# A nanobody against a Bradyrhizobium phage protein

Our target was a phage protein from Bradyrhizobium.

Target sequence: MPFSVRGYYADRPQMVTKETARRAFAKAVEWHVVERFTDVTVSDGKKSYSIDEFSLAMAHQEIANTVEAAAELGPKGEGEMKFNSTTRAT

Starting nanobody: EVQLVESGGGQVETGGSLRLSCQASGSVSSILFMAWFRQRPGKEREFVATIIIRAGITTYGSSVKGRFTISRDNAKSTVYLQMNSLKPEDTAVYYCYALTEDSSSWGQGTQVTVSS

Every structure and outcome here reflects how a prediction model saw the interface, and none was measured in a lab.

## CDR1 and CDR2 around target Phe25

The first mutant was p.Leu32Phe/p.Ile52Glu/p.Thr100Tyr, numbered sequentially along the chain. Binder Leu32 had rested on target Phe25 and Ala26, Ile52 on target Phe25, Ile51, Asp52 and Ser55, and Thr100 had grazed target Arg22. With these edits in place, predicted binding was weaker than for the starting design, which remained our baseline, the best design so far. No reliable pose emerged. A glutamate beside target Asp52 may have been repelled, but the three edits could not be separated.

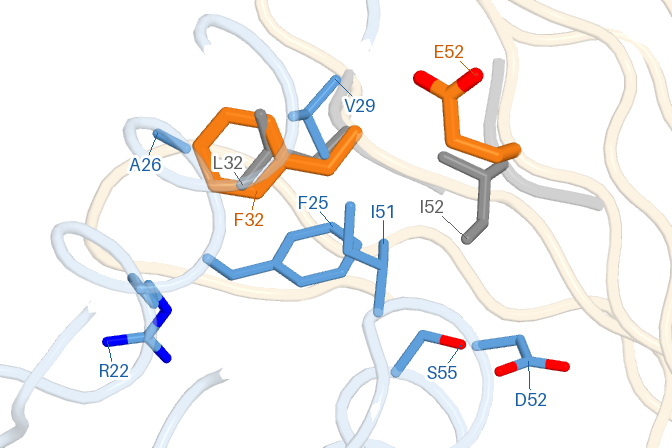
Edits p.Leu32Phe/p.Ile52Glu laid onto the earlier pose near target Phe25 and Asp52, with old side chains gray, new ones orange and target residues blue. Dashes in these pictures mark polar contacts in a single prediction; a bond that most other predictions lack is treated as absent in the text.

Next, p.Ile52His changed only that isoleucine beside target Phe25 and Ile51. Predicted engagement of the target waned. The nanobody could not be placed with confidence, perhaps because a polar ring suited those greasy neighbours poorly.

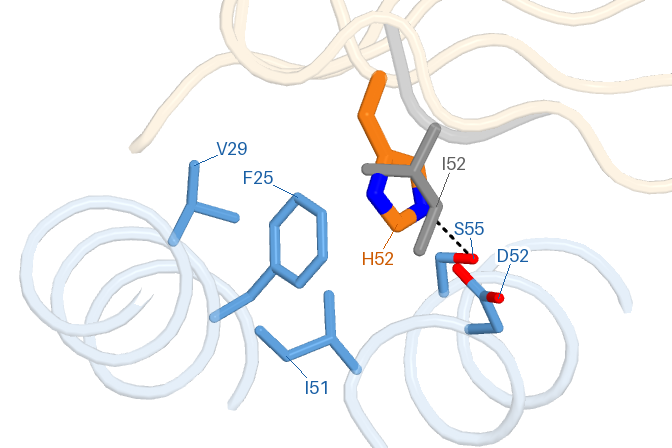
Edit p.Ile52His among target Phe25, Ile51, Asp52 and Ser55.

## Around target Met58

In CDR3, p.Leu99Ile altered a leucine lying against target Arg22 and Met58. Had it gone ahead, the baseline would have been matched as a binder, by prediction, so it was left behind. Isoleucine kept both partners, suggesting that the position of the branch mattered little.

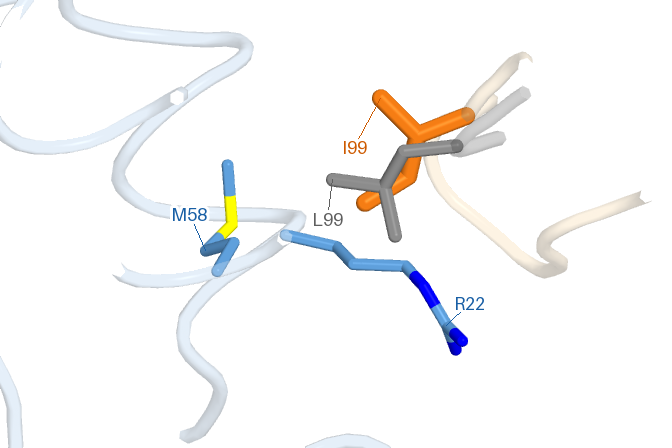
Edit p.Leu99Ile beside target Arg22 and Met58.

Then p.Leu99Gln put a polar amide in the same spot between target Arg22 and Met58. As I read the prediction, it was a non-event for binding, and leucine stayed. Glutamine held on to Arg22 but lost Met58, so that contact seemed dispensable.

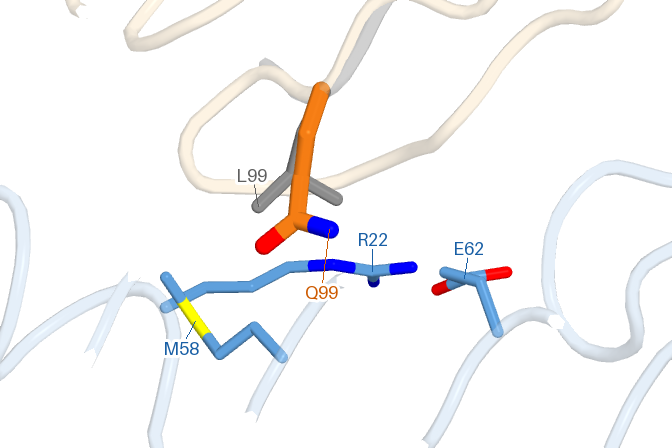
Edit p.Leu99Gln near target Arg22, Met58 and Glu62, with the old binder laid onto the new pose.

Over in CDR1, p.Phe33Arg replaced a ring that touched target Phe25, Ser55, Met58 and Ala59. In the model, this mutant looked like a better binder than the baseline, and it took over that role. Arginine retained Phe25 and Ser55 and formed a salt bridge with target Glu62, which also gained a hydrogen bond from binder Tyr97. Its long stem probably preserved enough packing while its charged tip reached the acid.

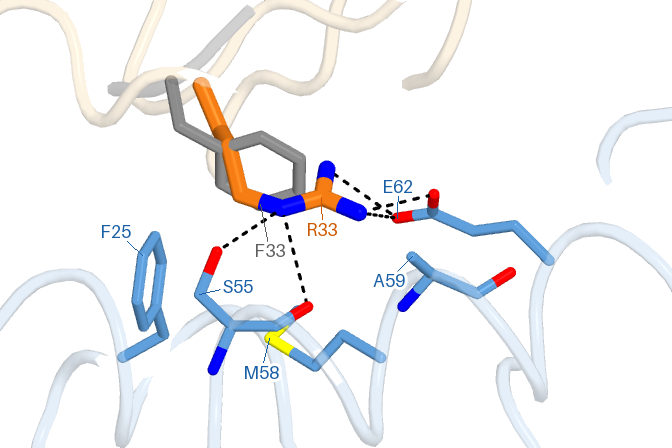
Edit p.Phe33Arg with target Phe25, Ser55, Met58 and Glu62.

## From target Val29 to Glu62

On that baseline, p.Ile52Val trimmed one carbon from a side chain now touching target Phe25, Val29 and Ser55. With valine in place, predicted binding was far weaker than for the baseline. There was no trustworthy pose to explain so large an effect, though packing may have loosened in this particular setting.

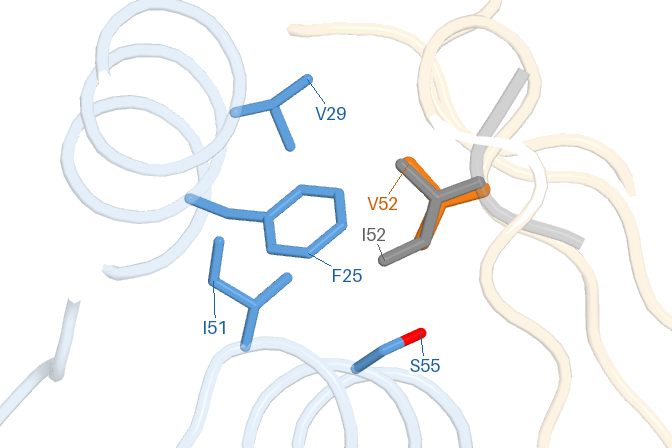
Edit p.Ile52Val near target Phe25, Val29 and Ser55.

The mutant p.Leu32Arg/p.Ile52Glu/p.Tyr97Trp changed two hydrophobic residues on target Phe25, plus the tyrosine bonded to target Glu62. Modelled engagement waned sharply, and no dependable arrangement appeared. I suspected the cost of burying two charges against a nonpolar surface, although no edit was isolated here.

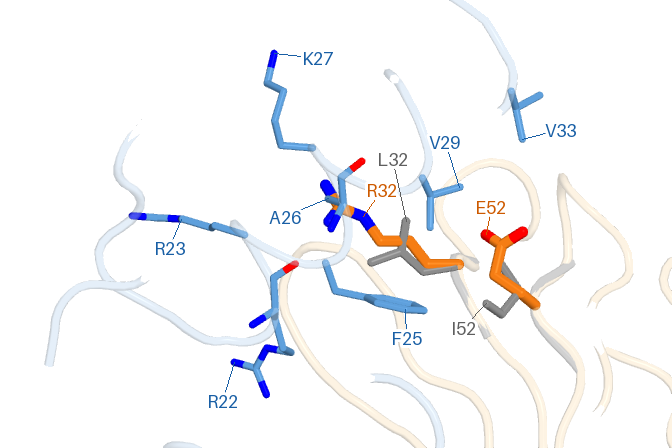
Edits p.Leu32Arg/p.Ile52Glu laid onto the earlier pose by target Phe25, Ala26 and Val29.

On its own, p.Tyr97Trp replaced the ring and hydroxyl that met target Glu62. Had it been adopted, the baseline would have been the better predicted binder. Tryptophan still leaned on Glu62, but the hydrogen bond vanished, as did the salt bridge from binder Arg33. A new bond from binder Ser104 to that glutamate apparently did not compensate.

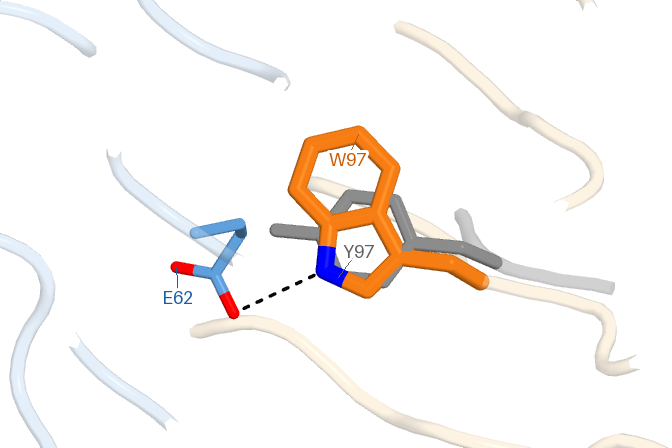
Edit p.Tyr97Trp beside target Glu62.

With p.Leu32Pro/p.Ile52Leu/p.Asp102Tyr, the pair on target Phe25 changed again, along with an aspartate brushing target Arg22 and Arg23. To my eye, the prediction showed a large loss for binding. The pose was uncertain. Proline might have distorted CDR1, but the reshaped CDR2 side chain or the missing charge could equally have contributed.

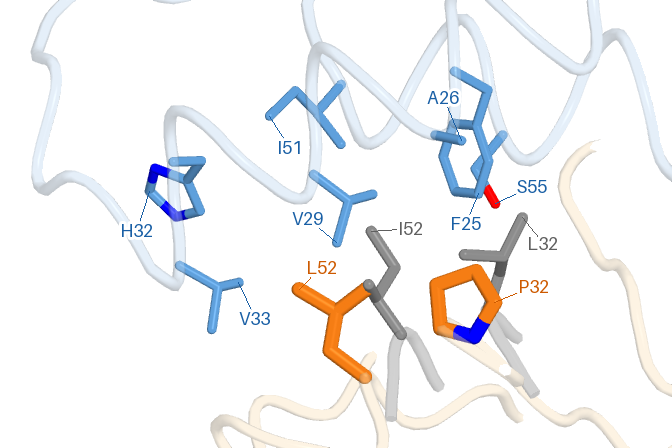
Edits p.Leu32Pro/p.Ile52Leu near target Phe25, Ala26 and Val29.

## The edges at target Val33 and Arg22

In CDR2, p.Arg54Leu replaced an arginine resting on target Val33. This mutant looked like a far worse binder than the baseline in the model, and found no convincing pose. Leucine beside valine sounded chemically reasonable, and the contacts did not explain the result.

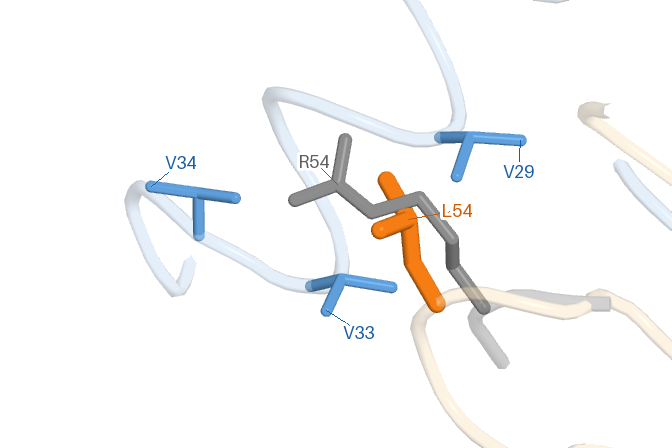
Edit p.Arg54Leu near target Val29, Val33 and Val34.

At the other edge, p.Asp102Ser removed the acid that only skimmed target Arg22 and Arg23. With serine there, computed binding was much weaker than for the baseline. The nanobody's placement became unreliable. I inferred that a negative charge near two arginines could matter even with little direct contact.

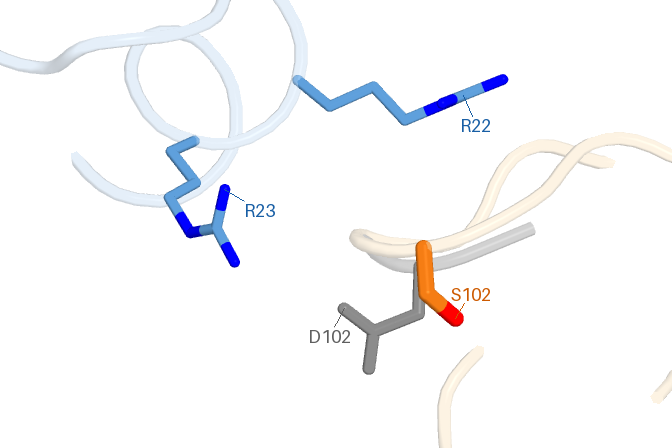
Edit p.Asp102Ser beside target Arg22 and Arg23.

Then came p.Thr59Asn/p.Leu99Pro/p.Ser103Lys. Binder Thr59 had touched target Leu56, Leu99 target Arg22 and Met58, and Ser103 had just reached that same arginine. Predicted engagement fell steeply, leaving no credible pose. Proline may have bent CDR3, or lysine may have been repelled by target Arg22.

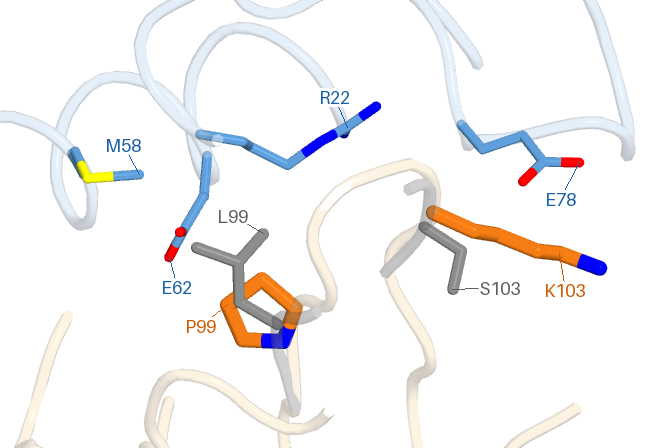
Edits p.Leu99Pro/p.Ser103Lys laid onto the earlier pose near target Arg22, Met58 and Glu62.

The single edit p.Leu99Met returned to the leucine between target Arg22 and Met58. If it went ahead, the prediction said, the baseline would be outperformed, and so it was carried forward. Methionine kept both partners and added target Phe25, while binder Asp102 gained a salt bridge to target Arg23. The flexible, unbranched chain probably offered a nonpolar reach that leucine, isoleucine and glutamine lacked.

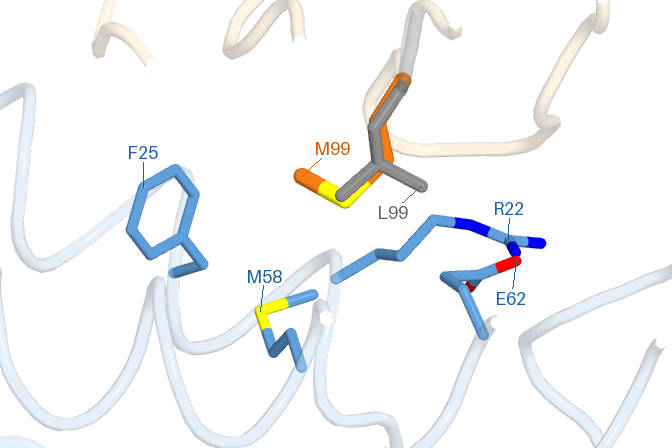
Edit p.Leu99Met among target Arg22, Phe25 and Met58.

## The three loops across the helical face

The mutant p.Arg33Gln/p.Ile52Thr/p.Glu101Lys involved every CDR. In this baseline, binder Arg33 and Ile52 both touched target Phe25 and Ser55. Binder Glu101 had a salt bridge to target Arg23, a backbone hydrogen bond to target Arg22 and contact with target Ala26. The way I saw it, this was a heavy loss for predicted binding. The pose shifted: glutamine hydrogen-bonded to target Ser55, but threonine hardly reached its neighbours, lysine kept only target Ala26, and binder Tyr97 lost its bond to target Glu62. Charge reversal and thinner packing were both plausible causes.

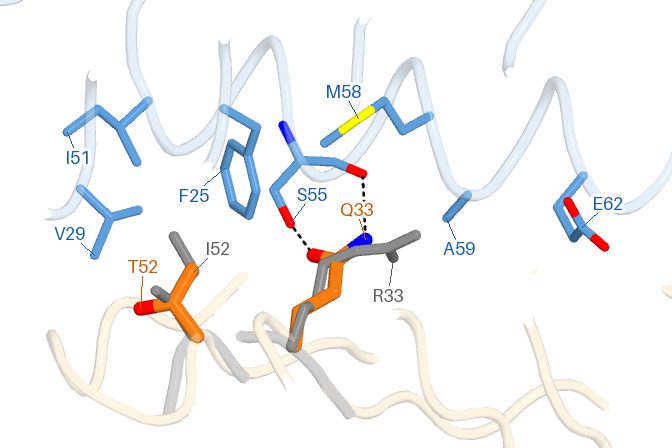
Edits p.Arg33Gln/p.Ile52Thr near target Phe25, Ser55 and Glu62.

Next was p.Ile52Val/p.Arg54Ala/p.Asp102Glu. The isoleucine had lain on target Phe25, Val29 and Ser55, the arginine now only grazed target Val33 and Val34, and the aspartate bonded to target Arg22 and Arg23. This mutant looked like a better binder in the prediction and became the baseline. Valine kept target Phe25 and Val29, alanine settled against target Val33, and glutamate preserved both the backbone hydrogen bond and the salt bridge. Binder Ile57 and Trp106 picked up target Ile51 and Thr66, respectively.

Remember that valine alone had fared very badly. Its effect apparently depended on its company, perhaps the small alanine nearby, the longer acid or the methionine already installed. No single edit could take the credit.

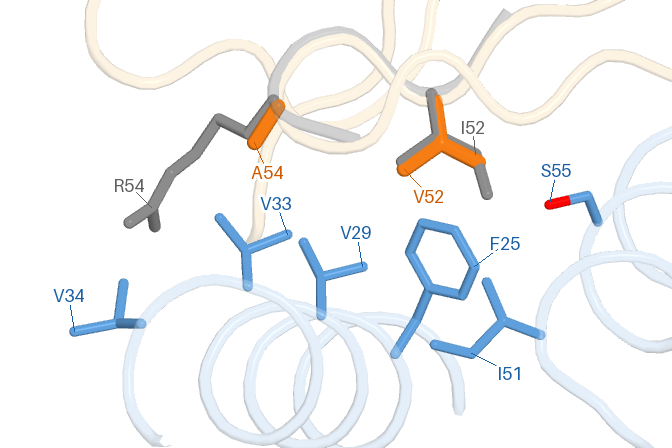
Edits p.Ile52Val/p.Arg54Ala near target Phe25, Val29 and Val33.

In p.Leu32Ile/p.Tyr97Asp/p.Ser104Phe, the leucine had touched target Phe25 and Ala26, while the tyrosine and serine had hydrogen-bonded to target Glu62 and Arg22, respectively. With these edits in place, expected binding was far weaker than for the baseline. Isoleucine added target Val29, but aspartate brought a like charge close to Glu62, and phenylalanine traded a hydrogen bond for packing. Repulsion and the lost bonds probably outweighed the added contact.

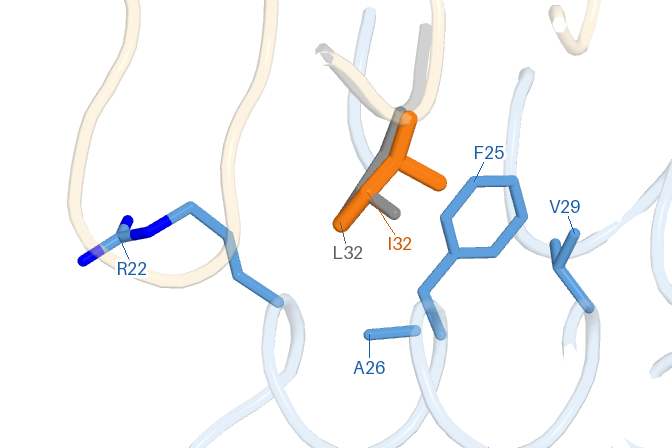
Edit p.Leu32Ile beside target Phe25, Ala26 and Val29.

The edit p.Leu32Trp enlarged that same leucine on target Phe25 and Ala26. Computed engagement dropped greatly, with no secure pose. The double ring was probably too bulky for a spot so close to the helix.

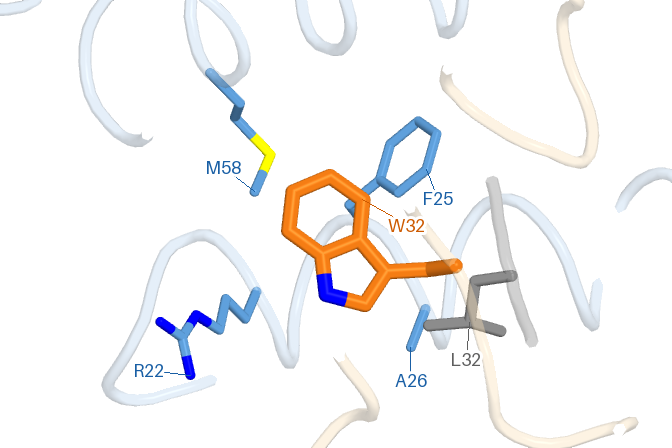
Edit p.Leu32Trp near target Arg22, Phe25, Ala26 and Met58.

## The whole interface

The best design overall carried p.Phe33Arg/p.Ile52Val/p.Arg54Ala/p.Leu99Met/p.Asp102Glu. It was predicted to bind far better than the start, with a confidently modelled interface.

Final sequence: EVQLVESGGGQVETGGSLRLSCQASGSVSSILRMAWFRQRPGKEREFVATIVIAAGITTYGSSVKGRFTISRDNAKSTVYLQMNSLKPEDTAVYYCYAMTEESSSWGQGTQVTVSS

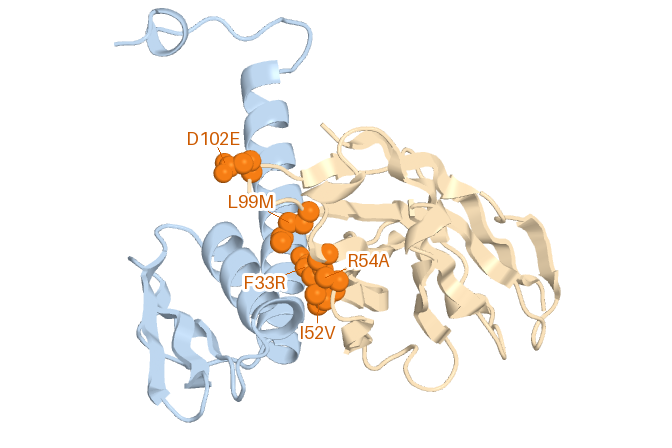
The final complex, with the target pale blue, the binder pale orange and side chains that differ from the start as orange spheres.

So what did this target want? The predictions favored a nonpolar cluster around target Phe25, made of binder Leu32, a long, flexible Met99 and a beta-branched hydrophobic residue at 52. Valine served there only in a design that also had Ala54, Met99 and Glu102. Binder framework residues Phe37 and Phe47, never varied, covered target Leu56, Ala59 and Ile63.

Around that cluster, the predictions favored complementary polar partners: binder Arg33 and Tyr97 for target Glu62, and acids at binder positions 101 and 102 facing target Arg22 and Arg23.

Among single edits to the binder, they disfavored tryptophan at 32 or 97, histidine at 52, leucine at 54 and serine at 102. On the less certain evidence of combined edits, they also argued against loop prolines, charges at 32 or 52, and like charges facing each other across the interface.